Substitutions in a minibinder against a Geomicrobium TetR family regulator

The target is a TetR family transcriptional regulator from Geomicrobium.

Target sequence: MDKARQRIMKAAEQLFVQKGFNHVSVREVASRAKCSHTSIYVYFKDKHALLEAIAEKPLATLHASLVEANDLYELAERFVTFGLIHRNLYPLIMTTEAQRLDEGINHELNEWRLMLFTELKEKILAENDQSCSMDVARMVFYQLHGMIMTYVTSEETVEELLERLRPLLRHSVRRLCEGEGT

Starting binder sequence: NNLSDAEIERRARKVADDAMAEFGGNVSPHDFMFFFLSQGYGSDEDDRRIFRLAIEFYNEARRAQ

Backbone model:
Amino acid sequence: MDKARQRIMKAAEQLFVQKGFNHVSVREVASRAKCSHTSIYVYFKDKHALLEAIAEKPLATLHASLVEANDLYELAERFVTFGLIHRNLYPLIMTTEAQRLDEGINHELNEWRLMLFTELKEKILAENDQSCSMDVARMVFYQLHGMIMTYVTSEETVEELLERLRPLLRHSVRRLCEGEGT
Amino acid sequence: NNLSDAEIERRARKVADDAMAEFGGNVSPHDFMFFFLSQGYGSDEDDRRIFRLAIEFYNEARRAQ
Repeated sequence: MDKARQRIMKAAEQLFVQKGFNHVSVREVASRAKCSHTSIYVYFKDKHALLEAIAEKPLATLHASLVEANDLYELAERFVTFGLIHRNLYPLIMTTEAQRLDEGINHELNEWRLMLFTELKEKILAENDQSCSMDVARMVFYQLHGMIMTYVTSEETVEELLERLRPLLRHSVRRLCEGEGT
Repeated sequence: NNLSDAEIERRARKVADDAMAEFGGNVSPHDFMFFFLSQGYGSDEDDRRIFRLAIEFYNEARRAQ
């Protein structure tokens, strides 16, 4: 077990959440983790590697959960549940460098995001005639993302939020996926 | 694996060219991902290889403008 690696990751996560990814340096992480700058480079090449390491297990767990979803509603509920459980981390892992494709080209976060969006696509294709399935997938994602981001600062428990959101989520998903009519 | 390196490159180039036509030089990663999926791809190993190369080719084309 490598306690130093975990301590560095925890320090980095705290700083990224508090100040934003772009405003944190590796030197700052070393200071918070109470280790030398040289010690950090034993474990992590740069702060992008730190972010990827922080995000890897949460995103892998989410992906596995979405793969096991039986339909689009269950996928949507699992996605929102993940975001609410990880309210502090979700903005970091889902939106960092999301504005710029040219920075961090082929960044591992983008591949994780691609795998998540593939599961969304597949559930929609399984439920619809798919002349516009990617537009539907995009709109479903926007609604899930908007629900999570609306509550990232809420002090309510995940269960309190889900109890309120499930009826809305079921209604919203159904409307976006029904092809005829409105 | 299933696709040759040459076929991976050809498909990646086509995705990049089509993305440049759709977005010009200004696309978010999320929009690029939904576009990539709309071209019939997913996220298996070959698809991820195509995705990585398509981003590289797209960025090359963007910087050449």

All structures and binding outcomes here are computed predictions, not laboratory measurements.

Trial 1. Is the starting binder, the first reference, improved by Ser43→Gln? Prediction: It appears not; binding worsens. In a binder loop, Ser43 hydrogen-bonds to target Thr118 and lies against Leu114 and Met115. The longer glutamine bonds to target His63 and Glu119 instead, giving up the Thr118 bond and the Leu114 contact. This suggests the short serine fits the site better.

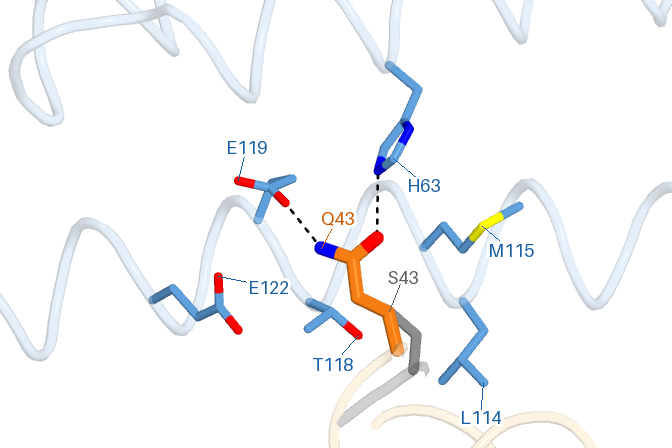
Ser43→Gln near target Leu114, Thr118 and Glu119, with the old side chain gray, the new one orange and target residues blue. Dashes in these pictures mark polar contacts in a single prediction; the discussion ignores those that don't recur across predictions.

Trial 2. How does Asn59→His change affinity for the target? Prediction: It probably leaves it about the same. Both side chains, on the binder's third helix, touch target Asp102. Histidine adds a hydrogen bond to that residue's backbone, with no evident benefit.

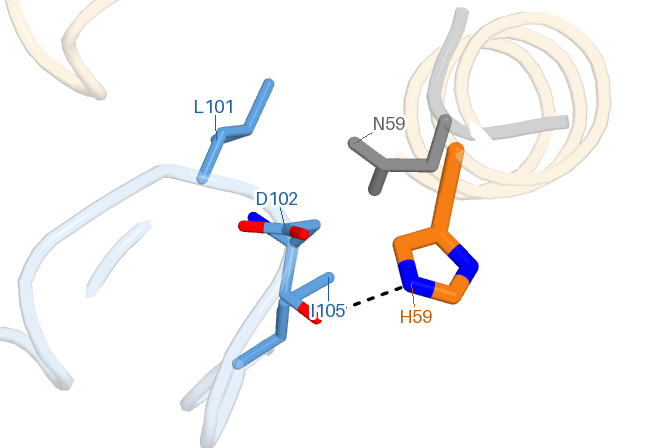
Asn59→His beside target Leu101, Asp102 and Ile105.

Trial 3. Is binding increased, decreased or unchanged by Arg52→Gln? Prediction: Essentially unchanged. Arg52, also on the third helix, forms a salt bridge with target Glu111. Neutral glutamine hydrogen-bonds to Glu111 and His107 of the target, which may make up for the lost charge pair.

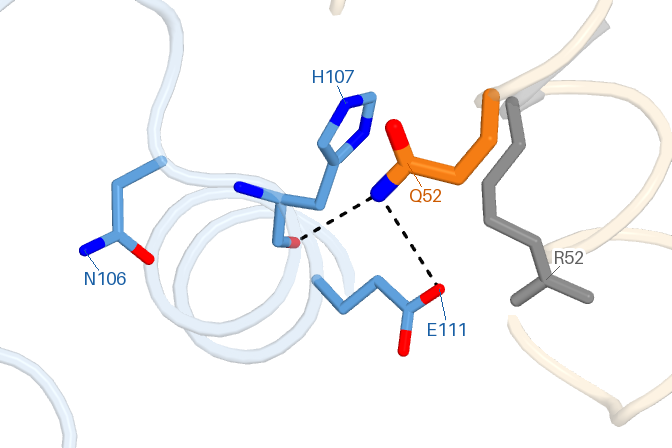
Arg52→Gln with target Asn106, His107 and Glu111.

Trial 4. Could you say whether Phe36→Ser with Arg52→Tyr is favourable for binding? Prediction: No, highly unfavourable. In the reference, Phe36 on the second helix rests against target Leu114, and Arg52 pairs with target Glu111. The substitutions remove a hydrophobic ring and a positive charge, but the variant cannot be placed reliably on the target, so its contacts and each substitution's share are unknown.

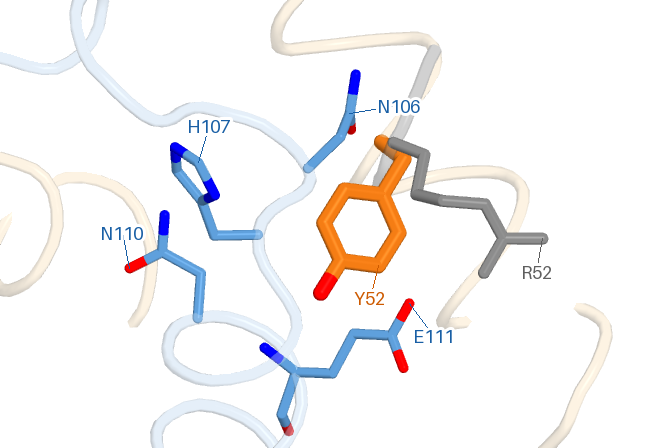
Arg52→Tyr near target His107, Asn110 and Glu111.

Trial 5. Would Met33→Phe with Phe34→Val strengthen the binder's grip? Prediction: No, it weakens the grip greatly. Both positions lie on the second helix. Phe33 keeps target Arg113 and Phe117 but loses methionine's contacts with Asn110 and Leu114. The smaller Val34 still reaches target Met134 and Arg138, but no longer Phe117 or Ala137. Binder Leu37 also leaves target Thr118. Poorer hydrophobic packing plausibly outweighs a new hydrogen bond from binder His30 to target Tyr142, though neither substitution can be singled out.

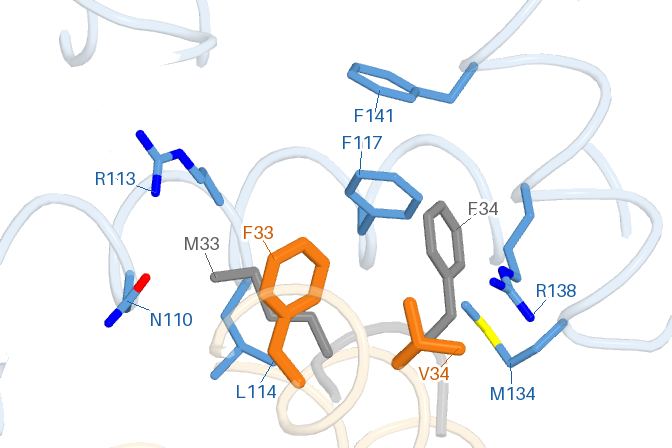
Met33→Phe and Phe34→Val among target Leu114, Phe117, Met134 and Arg138.

Trial 6. What is your best estimate of how Phe36→Val with Arg52→Glu affects binding? Prediction: It weakens it greatly, by this estimate. Valine offers less surface than the ring that meets target Leu114, and glutamate may repel target Glu111, arginine's former partner. No trustworthy binding arrangement emerges to confirm either idea. As in trial 4, Phe36 is replaced, but never by itself.

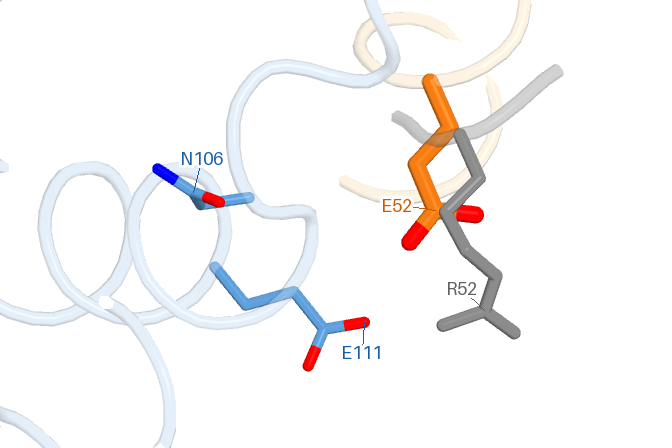
Arg52→Glu near target Asn106 and Glu111.

Trial 7. Is the binder improved by Ser43→Val? Prediction: It appears not; binding worsens. Valine keeps serine's contacts with target Leu114, Met115 and Thr118 but has no hydroxyl to bond with Thr118. Glutamine loses the same bond, which points to its importance. Binder Asp31 gains a hydrogen bond to target Tyr142, apparently too little to compensate.

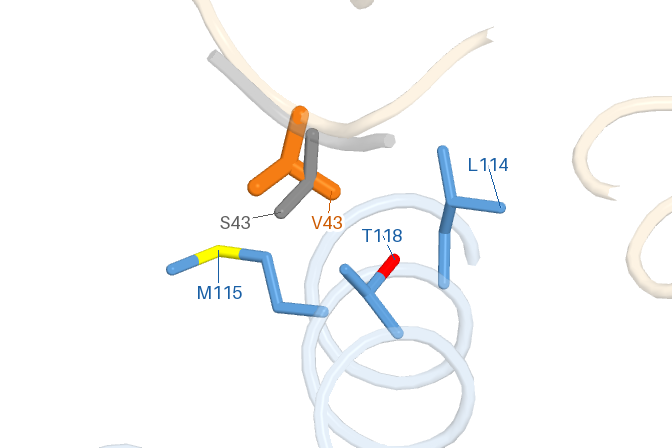
Ser43→Val against target Leu114, Met115 and Thr118.

Trial 8. How does Tyr41→Phe change affinity? Prediction: It probably leaves it unchanged. This binder loop residue hydrogen-bonds to target Lys121 through its backbone. Phenylalanine does the same, so the tyrosine hydroxyl seems dispensable.

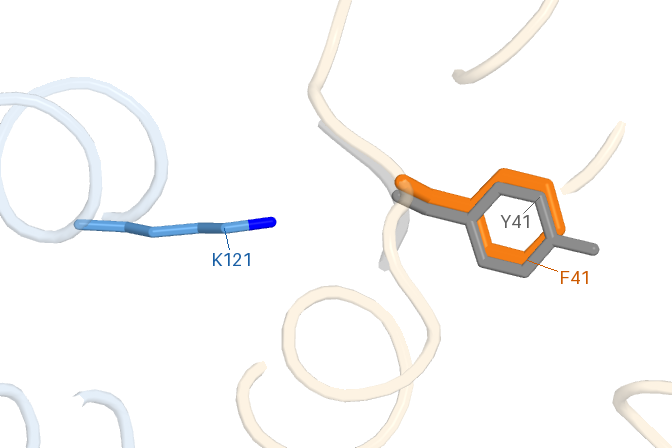
Tyr41→Phe beside target Lys121.

Trial 9. How would you classify binding after Tyr41→Val and Phe51→Arg? Prediction: Decreased. Val41 loses the backbone bond to target Lys121 and only grazes Leu114. On the third helix, Phe51 lies against target Asn110, Glu111 and Leu114; arginine forms a salt bridge with Glu111 and keeps Leu114, but loses Asn110. Binder Leu37 also loses its bond to Lys121, and binder Phe36 parts from Leu114. These losses may outweigh the gains, but cannot be assigned to one substitution.

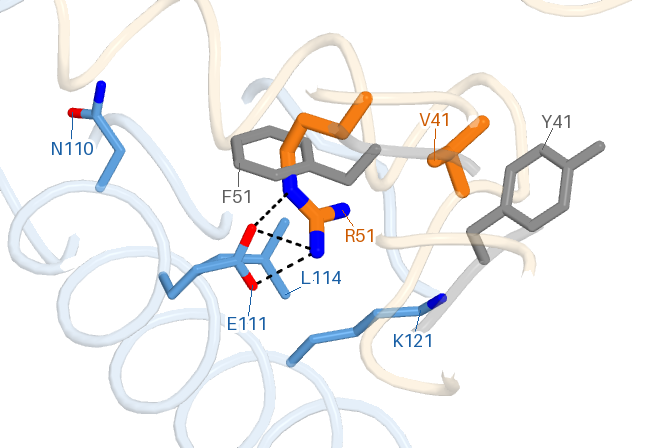
Tyr41→Val and Phe51→Arg with target Asn110, Glu111, Leu114 and Lys121.

Trial 10. Could you say whether Leu37→Lys with Asn59→Asp is a favourable change? Prediction: No, strongly unfavourable. Leu37, on the second helix, nestles among target Leu114, Phe117, Thr118, Lys121 and Met134. Lysine would bring a charge into this largely hydrophobic site, while Asp59 would face the like charge of target Asp102. Either could be costly, but the modelled complex is too uncertain to tell.

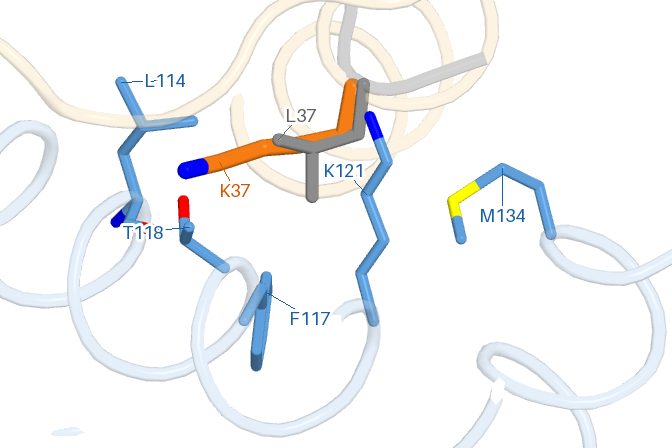
Leu37→Lys, with the variant overlaid on the earlier design's pose, near target Leu114, Phe117, Lys121 and Met134.

Trial 11. Would Met33→Gln strengthen the grip on the target? Prediction: No, binding stays roughly where it is. Methionine touches target Asn110, Arg113, Leu114 and Phe117. Glutamine, similar in length but polar, keeps Arg113 and Phe117, loses Leu114 and hydrogen-bonds to Asn110. The trade appears to be even.

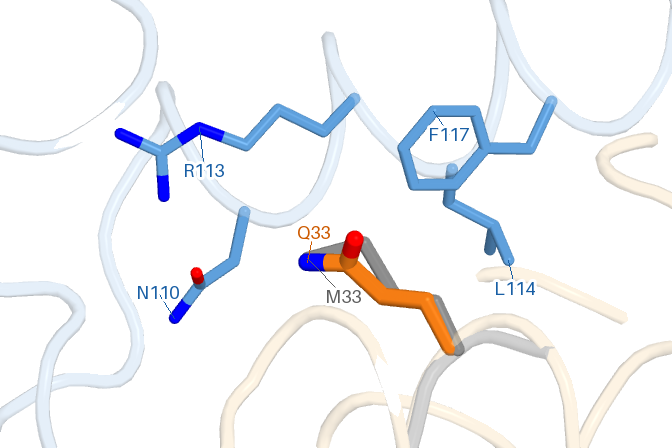
Met33→Gln among target Asn110, Arg113, Leu114 and Phe117.

Trial 12. By your best estimate, does Asp31→Glu strengthen, weaken or preserve binding? Prediction: It strengthens it, by this estimate. Asp31, on the second helix, only brushes target Arg138 and Tyr142. Glutamate carries the same charge one carbon farther and forms a salt bridge with Arg138, the likely source of the gain. This variant becomes the reference.

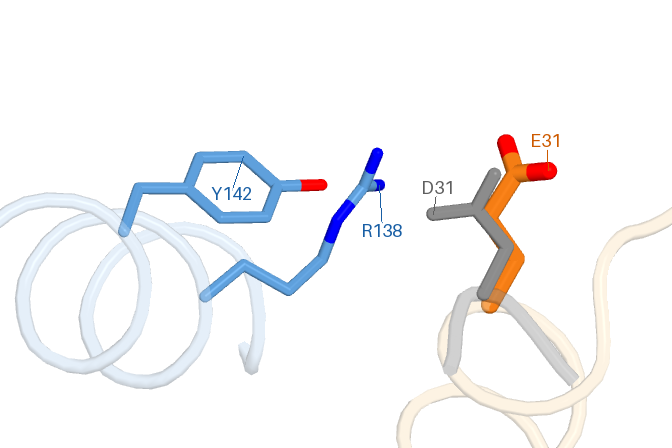
Asp31→Glu near target Arg138 and Tyr142.

Trial 13. Is the new reference improved by Ser43→Phe? Prediction: It appears not; binding worsens. The ring keeps serine's neighbours and also reaches target Glu111, but the hydrogen bond to target Thr118 is again missing, a likely cause. Binder Arg48 also loses its salt bridge with Glu111 and its contact with target Met115.

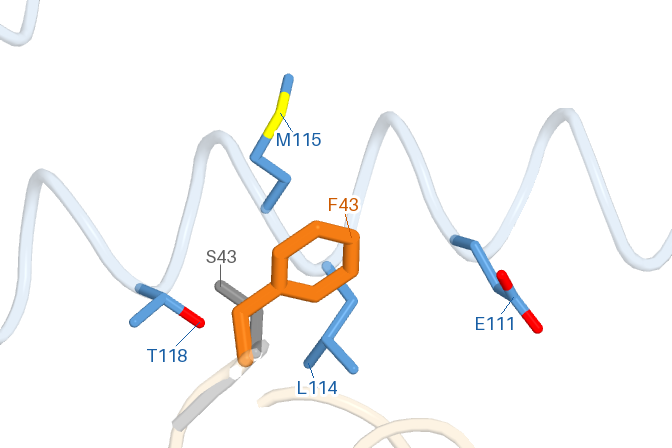
Ser43→Phe against target Glu111, Leu114, Met115 and Thr118.

Trial 14. How does Tyr41→Arg change affinity? Prediction: It probably leaves it about the same. Like phenylalanine, arginine preserves the backbone bond to target Lys121. Binder Leu37 no longer rests against Lys121, and binder Arg48 loses its salt bridge with target Glu111, at no clear cost. The loss of that bridge is therefore a weak explanation for trial 13.

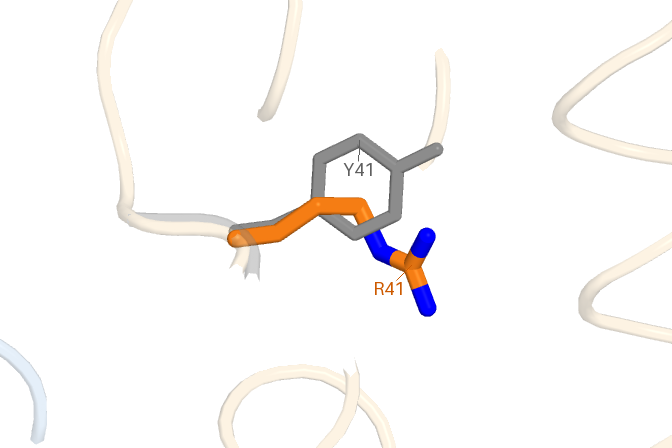
Tyr41→Arg, with no target residue near enough to be drawn.

Trial 15. Is binding increased, decreased or unchanged by Pro29→Ala with His30→Phe? Prediction: Increased. Early in the second helix, Pro29 touches the target loop from Ala98 to Leu101. Alanine keeps only Ala98 but forms a backbone-to-backbone hydrogen bond with it, plausibly through the amide hydrogen that proline lacks. Phe30 retains histidine's contacts with target Phe117 and Phe141 and adds Met94 and Ala98, a hydrophobic setting that should suit it. Binder Ser28 also meets target Gln99. The credit belongs to the pair, and both substitutions enter the reference.

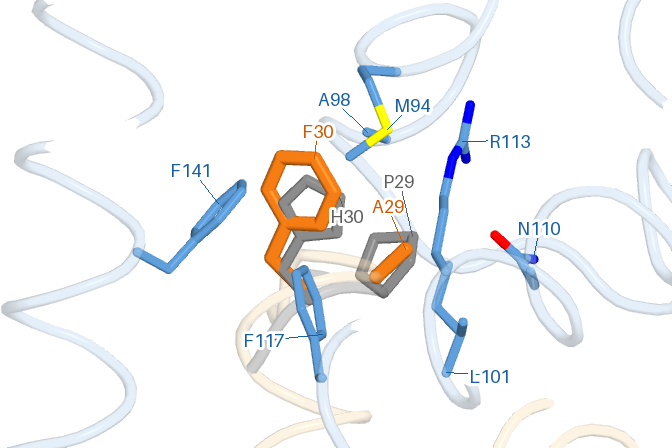
Pro29→Ala and His30→Phe with target Met94, Ala98, Phe117 and Phe141.

Trial 16. Could you say whether Met33→Ile is favourable for binding? Prediction: Yes, favourable. Isoleucine keeps target Arg113, Leu114 and Phe117 and lets go of Asn110. The contacts alone do not explain the gain, though a compact, less flexible hydrophobic side chain may settle here more readily than methionine or glutamine. Ile33 is carried into the reference.

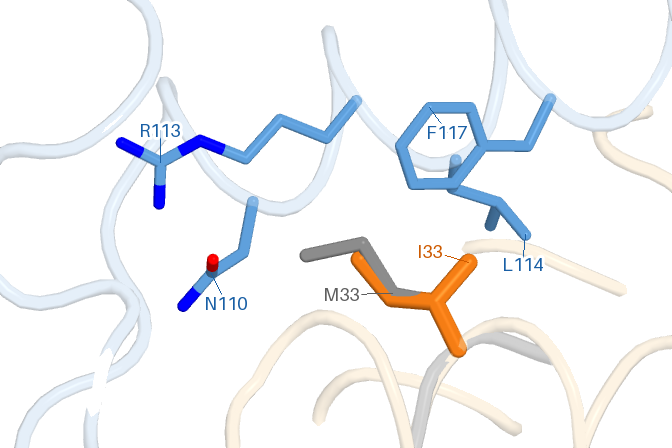
Met33→Ile among target Asn110, Arg113, Leu114 and Phe117.

Trial 17. Would Ala29→Leu with Phe51→Tyr strengthen the grip? Prediction: No, it weakens the grip. Leu29 keeps the backbone bond to target Ala98 and extends to Asn110 and Arg113. Tyr51 touches target Asn110, Glu111 and Leu114, just as phenylalanine does. With no contact lost, the cause is unclear; crowding at position 29 or a poorly accommodated hydroxyl at 51 is possible.

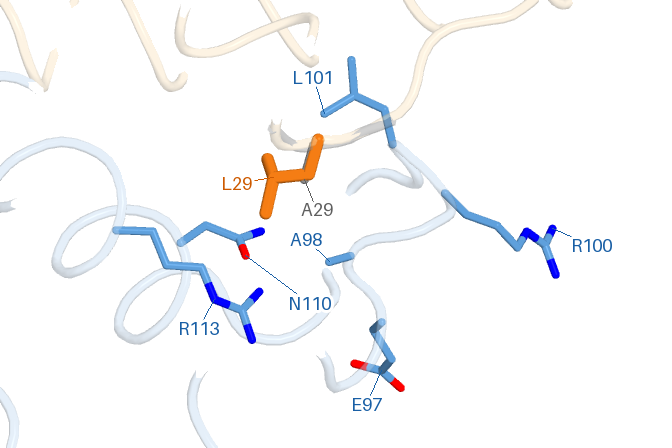
Ala29→Leu near target Ala98, Leu101, Asn110 and Arg113.

Trial 18. What is your best estimate for binding after Ala29→Phe and Ser43→Trp? Prediction: It weakens greatly, by this estimate. Phe29 keeps the bond to target Ala98 and adds Leu101, Asn110 and Arg113. Trp43 reaches target Glu111 but loses Leu114 and the Thr118 hydrogen bond. Binder Phe34, Leu37 and Phe51 lose touch with target Leu120, Lys121 and Glu111, respectively, although Phe34 gains Met134. Bulky rings replacing small side chains may disturb the fit, but their effects cannot be separated.

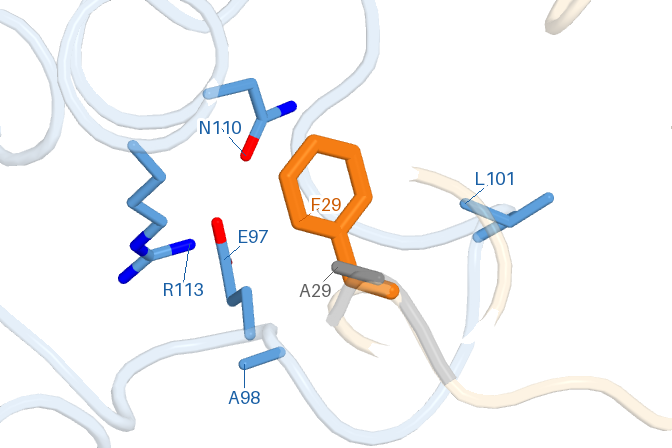
Ala29→Phe near target Ala98, Leu101, Asn110 and Arg113.

The best design overall is the reference from trial 16. It carries Pro29→Ala, His30→Phe, Asp31→Glu and Met33→Ile, and is predicted to bind far better than the starting binder, with a confidently modelled interface.

Final binder sequence: NNLSDAEIERRARKVADDAMAEFGGNVSAFEFIFFFLSQGYGSDEDDRRIFRLAIEFYNEARRAQ

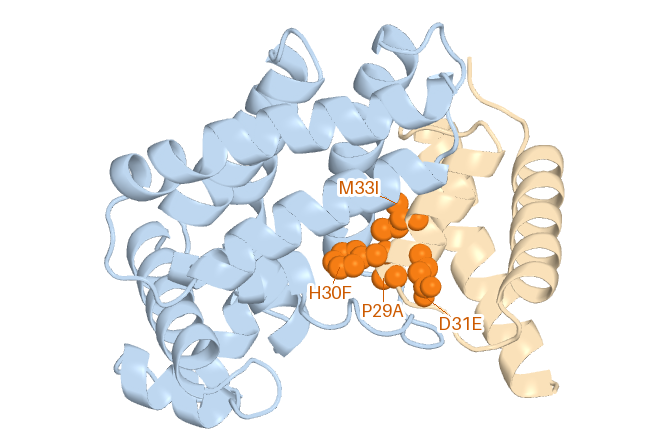
The final complex, with the target pale blue, the binder pale orange and side chains that differ from the start as orange spheres.

What does this target want from a binder? The predictions favor a hydrophobic second helix, with Phe30, Ile33, Phe34, Phe36 and Leu37 covering the target surface around Leu114, Phe117, Met134 and Phe141. Phe51 joins them from the third helix, while binder Val27, Phe32, Ile55 and Tyr58 gather around target Leu101.

Among the polar contacts, they favor a small residue at binder position 29 whose backbone can bond to target Ala98, and serine at 43 for target Thr118. Glutamate is preferred to aspartate at 31, although its salt bridge with target Arg138 is not among the final model's contacts. Position 41 accepts tyrosine, phenylalanine or arginine, each keeping the backbone bond to target Lys121. Position 52 accepts arginine or glutamine opposite target Glu111, and 59 accepts asparagine or histidine beside target Asp102.

The clearest thing to avoid is replacing Ser43 with a larger side chain that gives up its hydrogen bond. On the less certain evidence of paired substitutions, the predictions also discourage bulk at binder position 29, smaller residues at 34 or 36, a charge at 37, more polar residues at 51, and acidic side chains facing target Glu111 or Asp102.